# Mutating a minibinder against ribosomal protein bL12

The target is large ribosomal subunit protein bL12 from Chlorobium phaeobacteroides.

Target sequence: MSIETLVEEIGKLTLTEASELVKALEEKFGVSAAPAMMAGVMAAAPAGDAPAQEEKTEFDVVLTAAGESKINVIKVVRALTGLGLKEAKDLVDGAPKTVKEGISKDEAEKVAKELKDVGASVELK

Starting binder: SRARRRFRRILRTLRRAALRAESRRQARFYRRILRIAAMEFFRGSPRSRREARRSFREARRARGRSEREILLDLILAMEIILLDA

A model of the two together, with the target as the first chain:
């Protein structure tokens, strides 16, 4: 009942009125809900892989440009690296930057695909 | 920066609400609230408003994602845009 009323009022709201709606939501929701958003956050390998390797078995994924959808690139970089939001944004803003280094070809291609899917330009080196 | 603090509070509250949302309809409702607040807050920043509008447009085309996932993603996008604002 009150939700449908809120929907109607939302179509007419200013930011001040949206702030009042936030207060109502806080009353309804009261307690925090800390999400367990852990999926896909793990680094594939420990930092500092021992790379005394033959050629072509380890690759670096370099983000060369963020493309048209920088926000989506930042989200992917954050998920891939585990960095905080600001740090991930700074990495993307500072492109070209290495996102992952010393990883297998298969992993590098996976990382590159995820970044390219959101519009980023990447190189494997 | 009273408006900025108010907008941050809205984002925090909507994230809590998204995590507790029990239905697709409820999550879509929160998405509408988010859109209105973002369009109003970024009104004076054409670049930020354009980025926010793009995020909402892309969310309408998201396939295979739940309404909750879409809403949480949009909240994160607004937080990123706010970092530049």
């Amino acid at each position: 009942m009150s939700i449908e009323t809120l929907v109607e009022e939302i179509g007419k709201l200013t930011l001040t009125e949206a702030s009042e709606l936030v207060k109502a939501l806080e009353e309804k929701f009261g307690v925090s809900a800390a999400p367990a958003m852990m999926a896909g956050v793990m680094a594939a390998a420990p930092a500092g892989d021992a790379p005394a390797q033959e050629e072509k078995t380890e690759f670096d994924v370099v983000l060369t440009a963020a493309g048209e959808s920088k926000i989506n690139v930042i989200k992917v970089v954050r998920a891939l690296t585990g960095l905080g939001l600001k740090e991930a944004k700074d990495l993307v803003d500072g492109a070209p930057k290495t996102v992952k280094e010393g990883i297998s070809k298969d992993e590098a291609e996976k990382v590159a695909k995820e970044l390219k899917d959101v519009g980023a330009s990447v190189e494997l080196k | 920066s009273r408006a900025r603090r108010r907008f941050r509070r809205i984002l925090r509250t909507l994230r809590r609400a998204a995590l507790r949302a029990e239905s697709r309809r409820q999550a879509r409702f929160y998405r509408r609230i988010l859109r209105i607040a973002a369009m109003e807050f970024f009104r004076g920043s054409p670049r930020s408003r354009r980025e926010a509008r793009r995020s909402f447009r892309e969310a309408r085309r998201a396939r295979g994602r739940s309404e909750r996932e879409i809403l949480l993603d949009l909240i994160l996008a607004m937080e990123i845009i706010l970092l530049d604002a």

Every structure and change in binding described here is a computer prediction, not a measurement.

## R2N and L76M

Will the target be bound less tightly after R2N and L76M? No, slightly more tightly, by prediction. The starting binder has no reliable placement, whereas in this mutant M76, on helix 4, rests against target K75 and L85. Flexible methionine may suit that patch of leucine and lysine carbons. N2, on helix 1, makes no lasting contact, but the two mutations are not tested apart. This mutant becomes the working design.

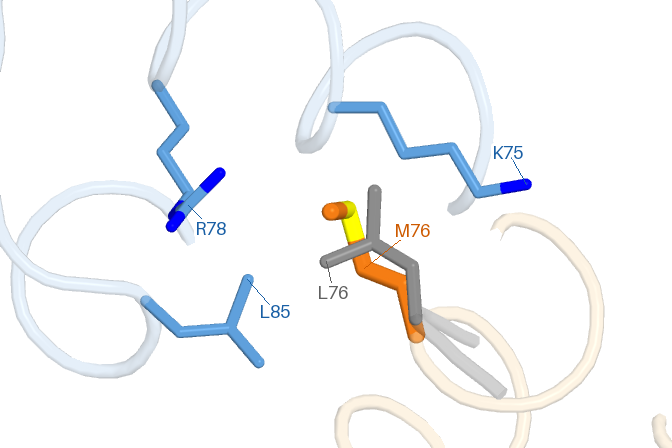
L76M beside target K75, R78 and L85, with the old side chain in gray, the new one in orange and target residues in blue. In every panel, a dashed line is a polar contact in that particular model; only those that persist from model to model count as bonds in the text.

## F29Y and M76I

Is the binder improved by F29Y and M76I? It appears not; predicted binding worsens. In the working design, F29 on helix 2 lies against target L6 and I10, and M76 against target K75 and L85. The mutant cannot be placed with confidence. Either a hydroxyl on a greasy patch or a shorter, branched side chain at 76 could be responsible.

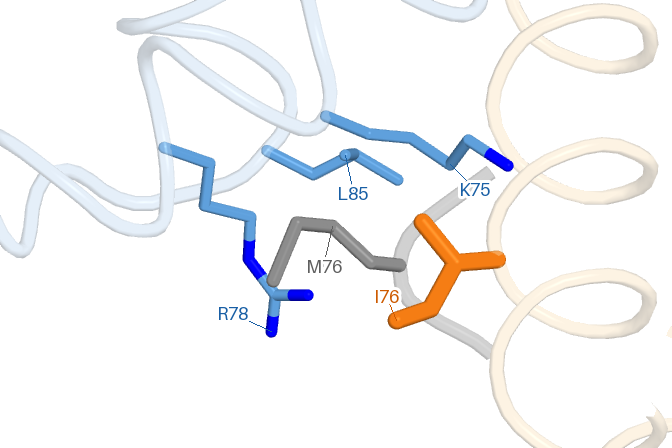
M76I with target K75, R78 and L85.

## R16E and E22R

Could you say whether the binder attaches better after R16E and E22R? No, it is modelled to attach about as before. Position 16 on helix 1 goes from grazing target E26 to grazing L25, and loop position 22 has no regular partner either way. The binder shifts, bringing its I36 onto target V7 but its R20 near the similarly charged target K28. Both charge reversals seem too peripheral to matter.

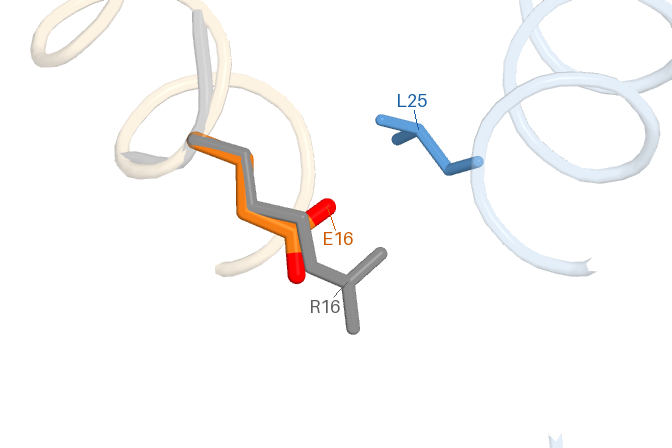
R16E near target L25, with the old binder laid onto the new pose.

## R9D

Does R9D raise binding? It doesn't; computed binding is flat. R9 on helix 1 only brushes target K23, while D9 sits against target E4, acid beside acid. As the binder shifts, its R12 and R16 form salt bridges with target E4 and E8, which may offset the repulsion.

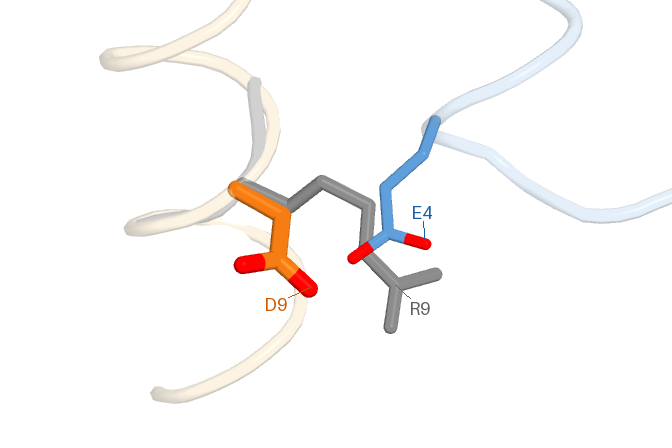
R9D and target E4, with the old binder superimposed on the new pose.

## T13W and F29V

Will T13W and F29V loosen the hold on the target? No, the predicted hold is equally tight. T13 lies against target V22 and E26, whereas W13 meets target G11 and hydrogen-bonds to its backbone. Binder position 29 moves from target L6 and I10 to A18, S19 and V22, and binder R6 gains a salt bridge to target E8. Helices 1 and 2 seem to trade partners at little cost.

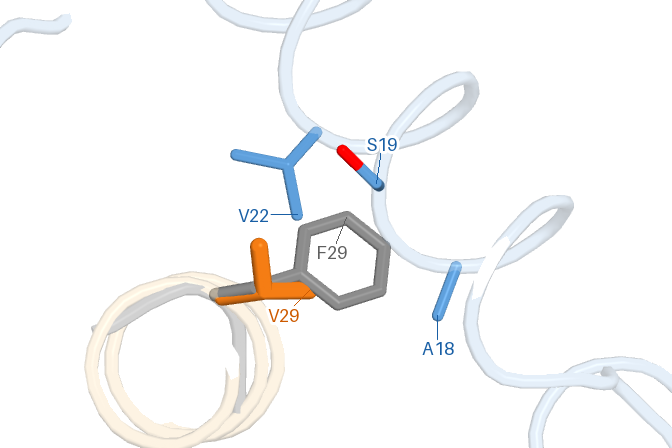
F29V with target A18, S19 and V22, the old binder overlaid on the new pose.

## M76R

Is this binder improved by M76R? It appears not; modelled binding weakens. Methionine's fit against target K75 and L85 gives way to an uncertain placement. Arginine is also long and flexible, but its positive charge is probably unwelcome beside a lysine and a leucine.

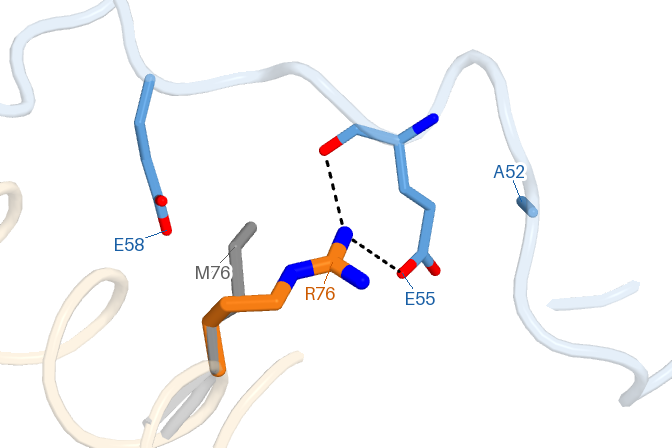
M76R with target A52, E55 and E58, the old binder laid onto the new pose.

## E40I and A77S

Can you tell whether the binder attaches better with E40I and A77S? Yes, it is predicted to attach better. On helix 4, A77 only skims target I71 and K75, but serine's small hydroxyl hydrogen-bonds to K75. On helix 2, E40 hardly reaches target L15, while I40 makes a nonpolar contact with target F29. The binder also shifts, so that its R35 hydrogen-bonds to the backbone of target S32 and its M39 meets target V31. Either mutation could explain the gain, and both enter the working design.

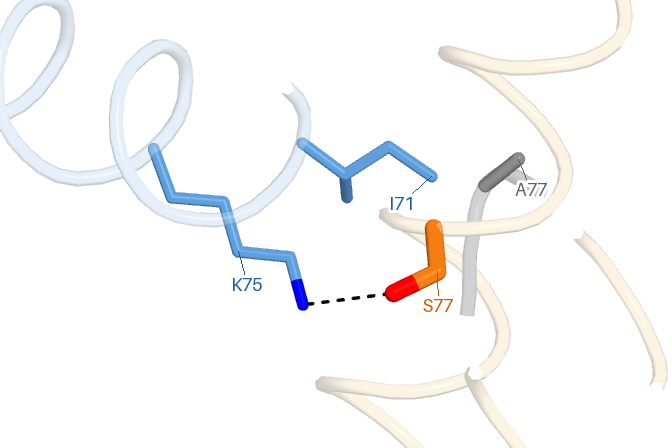
A77S beside target I71 and K75.

## R60I and R63Y

Do R60I and R63Y raise binding? They don't; they lower predicted binding sharply. R60 on helix 3 leans on target P35 and A36, and R63, in a loop, grazes target V41. With both replaced, no dependable pose emerges. Such modest contacts do not explain so large a loss.

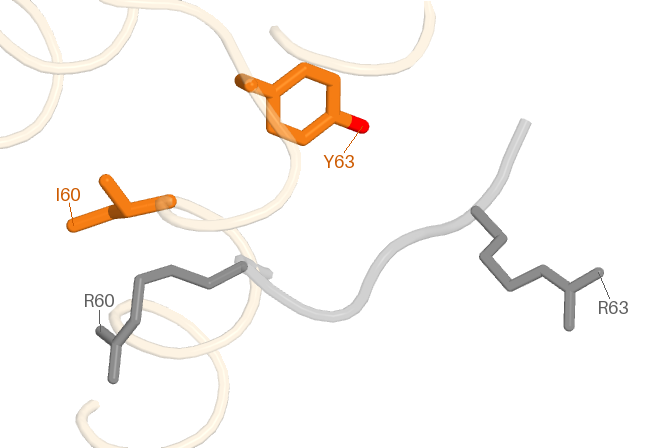
R60I and R63Y, the old binder overlaid on the new pose, with no target residue near enough to draw.

## I80Y and D84Q

Will the target be held less tightly after I80Y and D84Q? Yes, far less tightly in the model, which no longer settles on a pose. Both sit on helix 4, where I80 nestles among target I71, I74, K75 and L85, and D84 forms a salt bridge with target K89. Tyrosine may be too bulky for that hollow, and neutral glutamine cannot keep the bridge. Their shares of the loss are unknown.

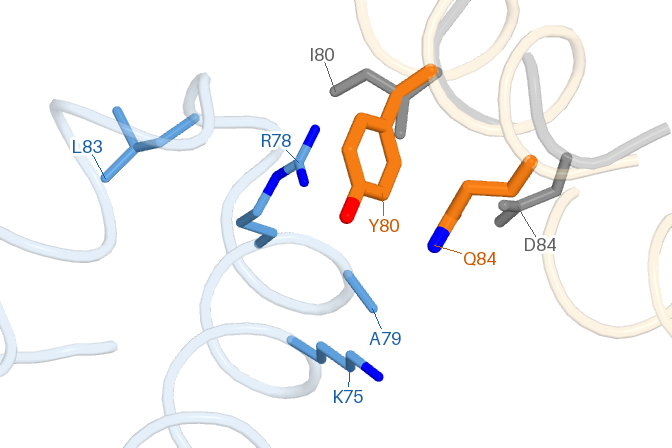
I80Y and D84Q with target K75, R78, A79 and L83, the old binder laid onto the new pose.

## D84F

Does D84F improve the binder? It appears not; predicted binding is far worse. D84 pairs with target K89, though it also lies near the negative target D93. F84 touches target K70, I74 and K89 in a different pose. The salt bridge seems to be worth more than the new nonpolar contacts and any relief from repulsion.

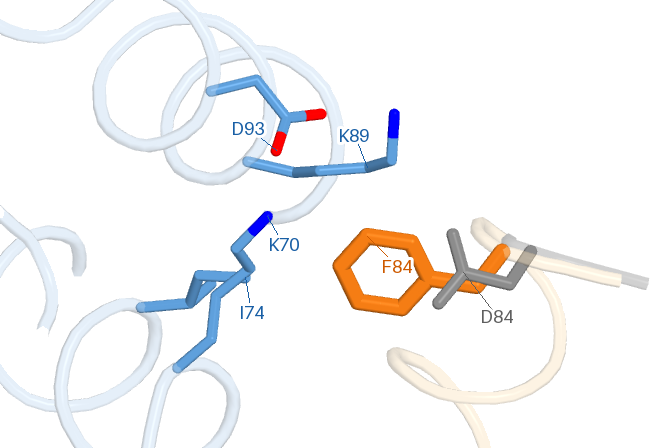
D84F with target K70, I74, K89 and D93, the old binder superimposed on the new pose.

## R9Y

Would you say the binder attaches better after R9Y? No, computed attachment is about as before. R9 now rests on target E4, while Y9, in another pose, hydrogen-bonds to target E26 and touches A33. Aspartate and tyrosine have each matched arginine here, which suggests a tolerant position.

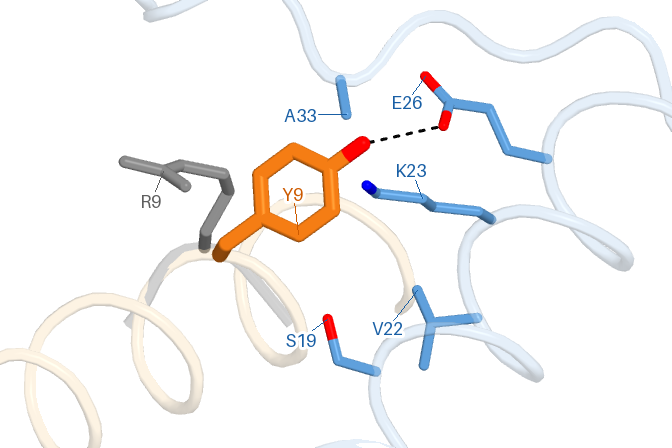
R9Y with target S19, V22, K23, E26 and A33, the old binder overlaid on the new pose.

## M76L and S77D

Do M76L and S77D strengthen binding? They don't; modelled binding falls steeply. L76 keeps methionine's partners, target K75 and L85. D77 replaces serine's hydrogen bond to target K75 with a salt bridge and touches target I71. These contacts look favorable and do not account for the loss, but the binder now sits differently. A new salt bridge is no guarantee of a better complex.

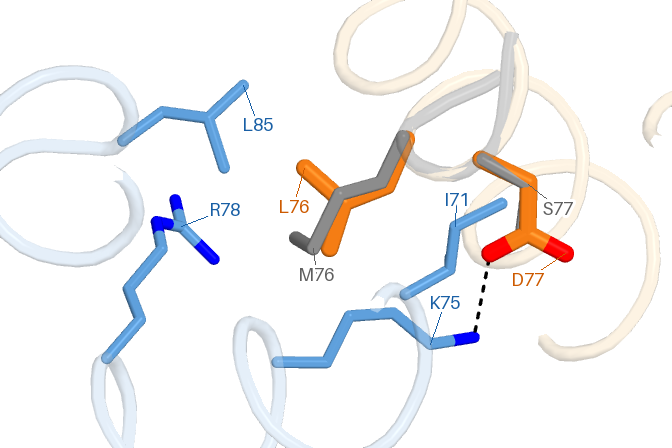
M76L and S77D with target I71, K75, R78 and L85, the old binder laid onto the new pose.

## R32Y

Will the target be bound less tightly after R32Y? No, about equally tightly, by prediction. R32 on helix 2 touches target A33, and Y32 finds no stable partner. As the binder shifts, helix 1 loses contacts with target I3 and V7, while binder E51 meets target I71 and binder R54 hydrogen-bonds to target S69. The gains and losses may cancel.

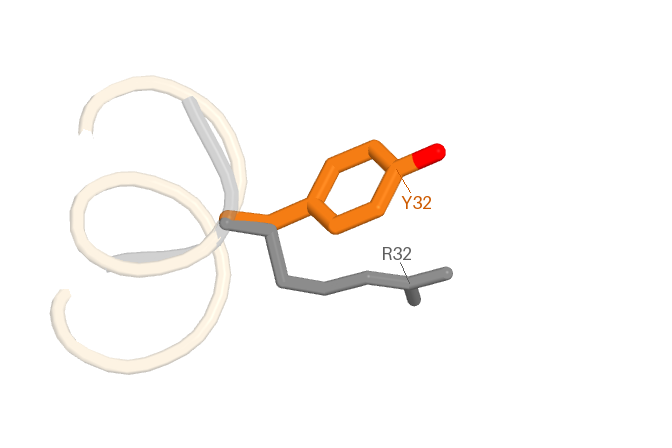
R32Y, the old binder superimposed on the new pose, with no target residue close enough to show.

## R6M

Is the binder improved by R6M? It appears not; the prediction hardly changes. Both side chains reach from helix 1 to target I3, so a long carbon chain may be all that contact needs. Elsewhere, binder E51 and R54 gain contacts with target I71 and S69, while binder I36, M39 and L83 lose theirs with target L25, V31 and K86.

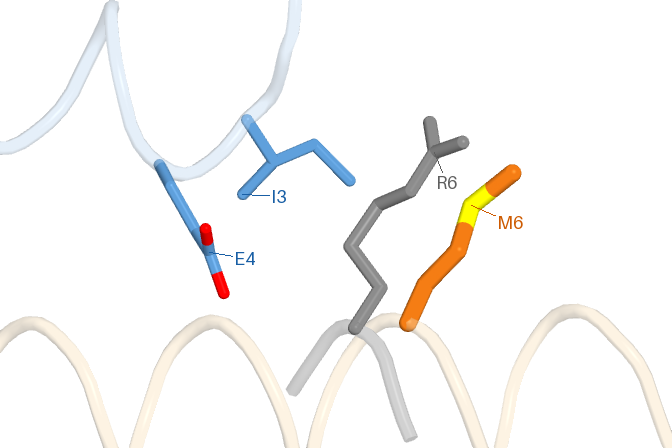
R6M beside target I3 and E4.

## I81F

Could you say whether I81F makes the binder attach better? No, it is expected to attach less well. Either side chain on helix 4 touches target I71, but the binder shifts, and helix 1 trades contacts with target I3 and V7 for ones with E4. The larger ring may fit against I71 only by displacing the binder.

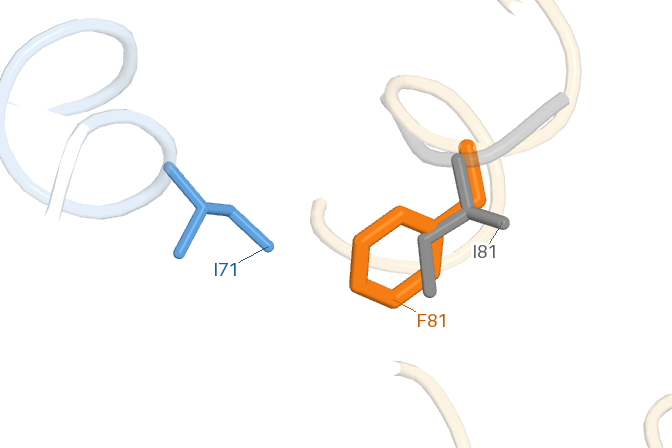
I81F and target I71, with the old binder overlaid on the new pose.

## I36F

Does I36F raise binding? It does, in the prediction. I36 on helix 2 lies against target L25 and V31, yet F36 merely brushes target S32. Binder F29 also loses target V22, and binder R35 loses its hydrogen bond to the target S32 backbone. The contacts leave the gain unexplained. I36F joins the working design.

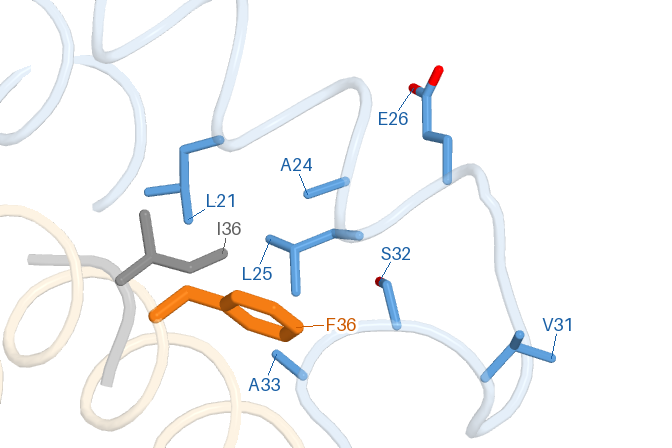
I36F with target L21, A24, L25, E26, V31, S32 and A33.

## I40E

Will the target be held less tightly after I40E? No, the computed hold is much the same. By now I40 has no persistent contact, and neither does the restored glutamate. The pose shifts, with binder L83 reaching target L85 and binder D84 no longer pressed against target K89. This hints that A77S mattered more than E40I earlier, although the design has changed since.

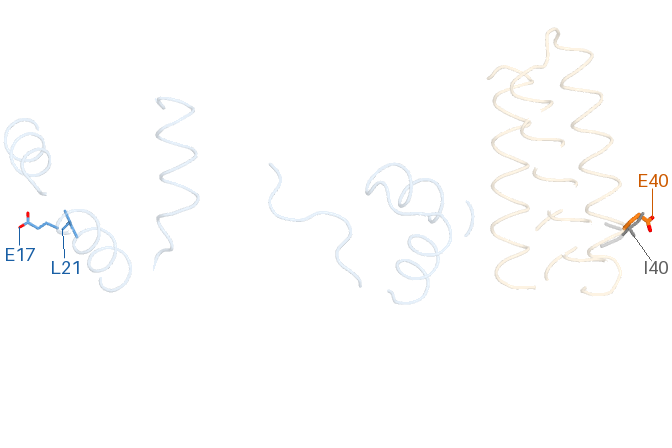
I40E with target E17 and L21.

## R35F

Is this binder improved by R35F? It appears not; predicted binding slips slightly. R35 on helix 2 rests on target A34, whereas F35 has no consistent partner. Binder L83 gains target L85 as the pose shifts, but that may not quite repay the lost contact with the target's loop.

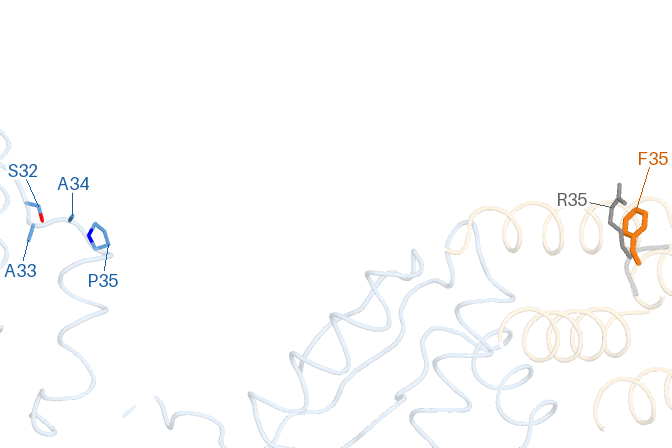
R35F with target S32, A33, A34 and P35.

## I80W

Can you tell whether the binder attaches better after I80W? No, it is predicted to attach far less well. I80 fits among target I71, I74, K75 and L85, and with tryptophan the binder has no reliable placement. Tryptophan is hydrophobic too, so size and shape are the likely problem, consistent with the mutant carrying I80Y.

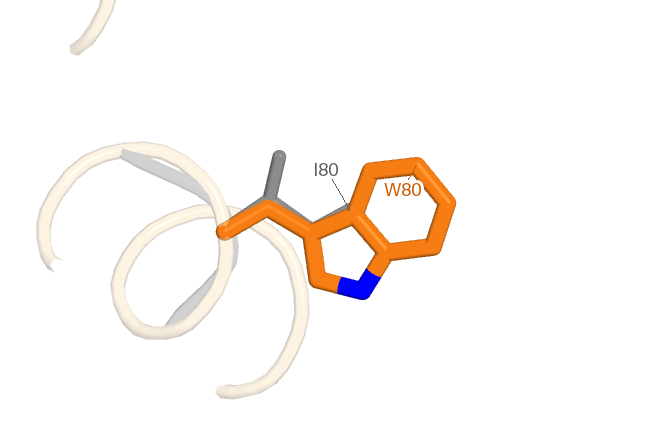
I80W, the old binder laid onto the new pose, with no target residue near enough to draw.

## The final design

The best design overall is the one reached with I36F, carrying R2N, I36F, E40I, L76M and A77S. It is predicted to bind far better than the start, with moderate confidence in its interface.

Final binder: SNARRRFRRILRTLRRAALRAESRRQARFYRRILRFAAMIFFRGSPRSRREARRSFREARRARGRSEREILLDLIMSMEIILLDA

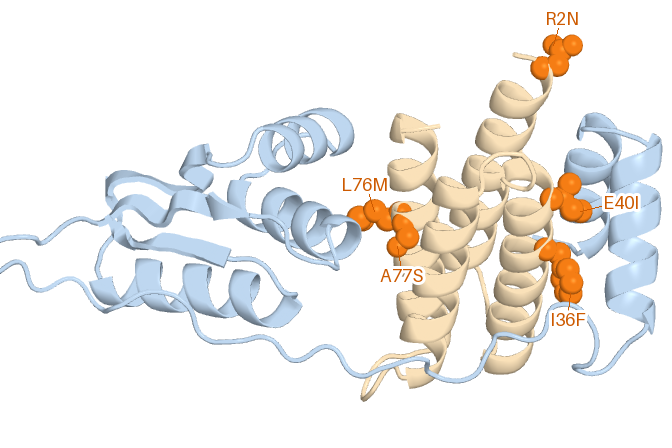
The whole final complex, with the target in pale blue, the binder in pale orange and side chains that differ from the start as orange spheres.

## What this target wants from a binder

The predictions favor an interface carried by binder helix 4, lying across target I71, I74, K75 and L85. At its center they favor nonpolar side chains of moderate size: isoleucine at 80 and 81, and methionine at 76, which also reaches target R78. Binder L83 extends this surface to target K86 and K89.

Around that center, they favor polar partners for the target's lysines: aspartate at 84 for K89, and a small serine at 77 for K75, which also forms a salt bridge with binder D73. On helix 3, R54 hydrogen-bonds to the backbone of target E68, and binder E58 to target N72. Binder positions 54, 58, 73 and 83 are never mutated, so their value is inferred from contacts alone. Helices 1 and 2 are more tolerant, though phenylalanine is preferred to isoleucine at 36, and arginine slightly to phenylalanine at 35.

The predictions argue against aromatic rings at 80, 81 and 84, a positive charge at 76, and giving up the acid at 84. They also strongly disfavor two pairs whose members are not tested separately: M76L with S77D, and R60I with R63Y.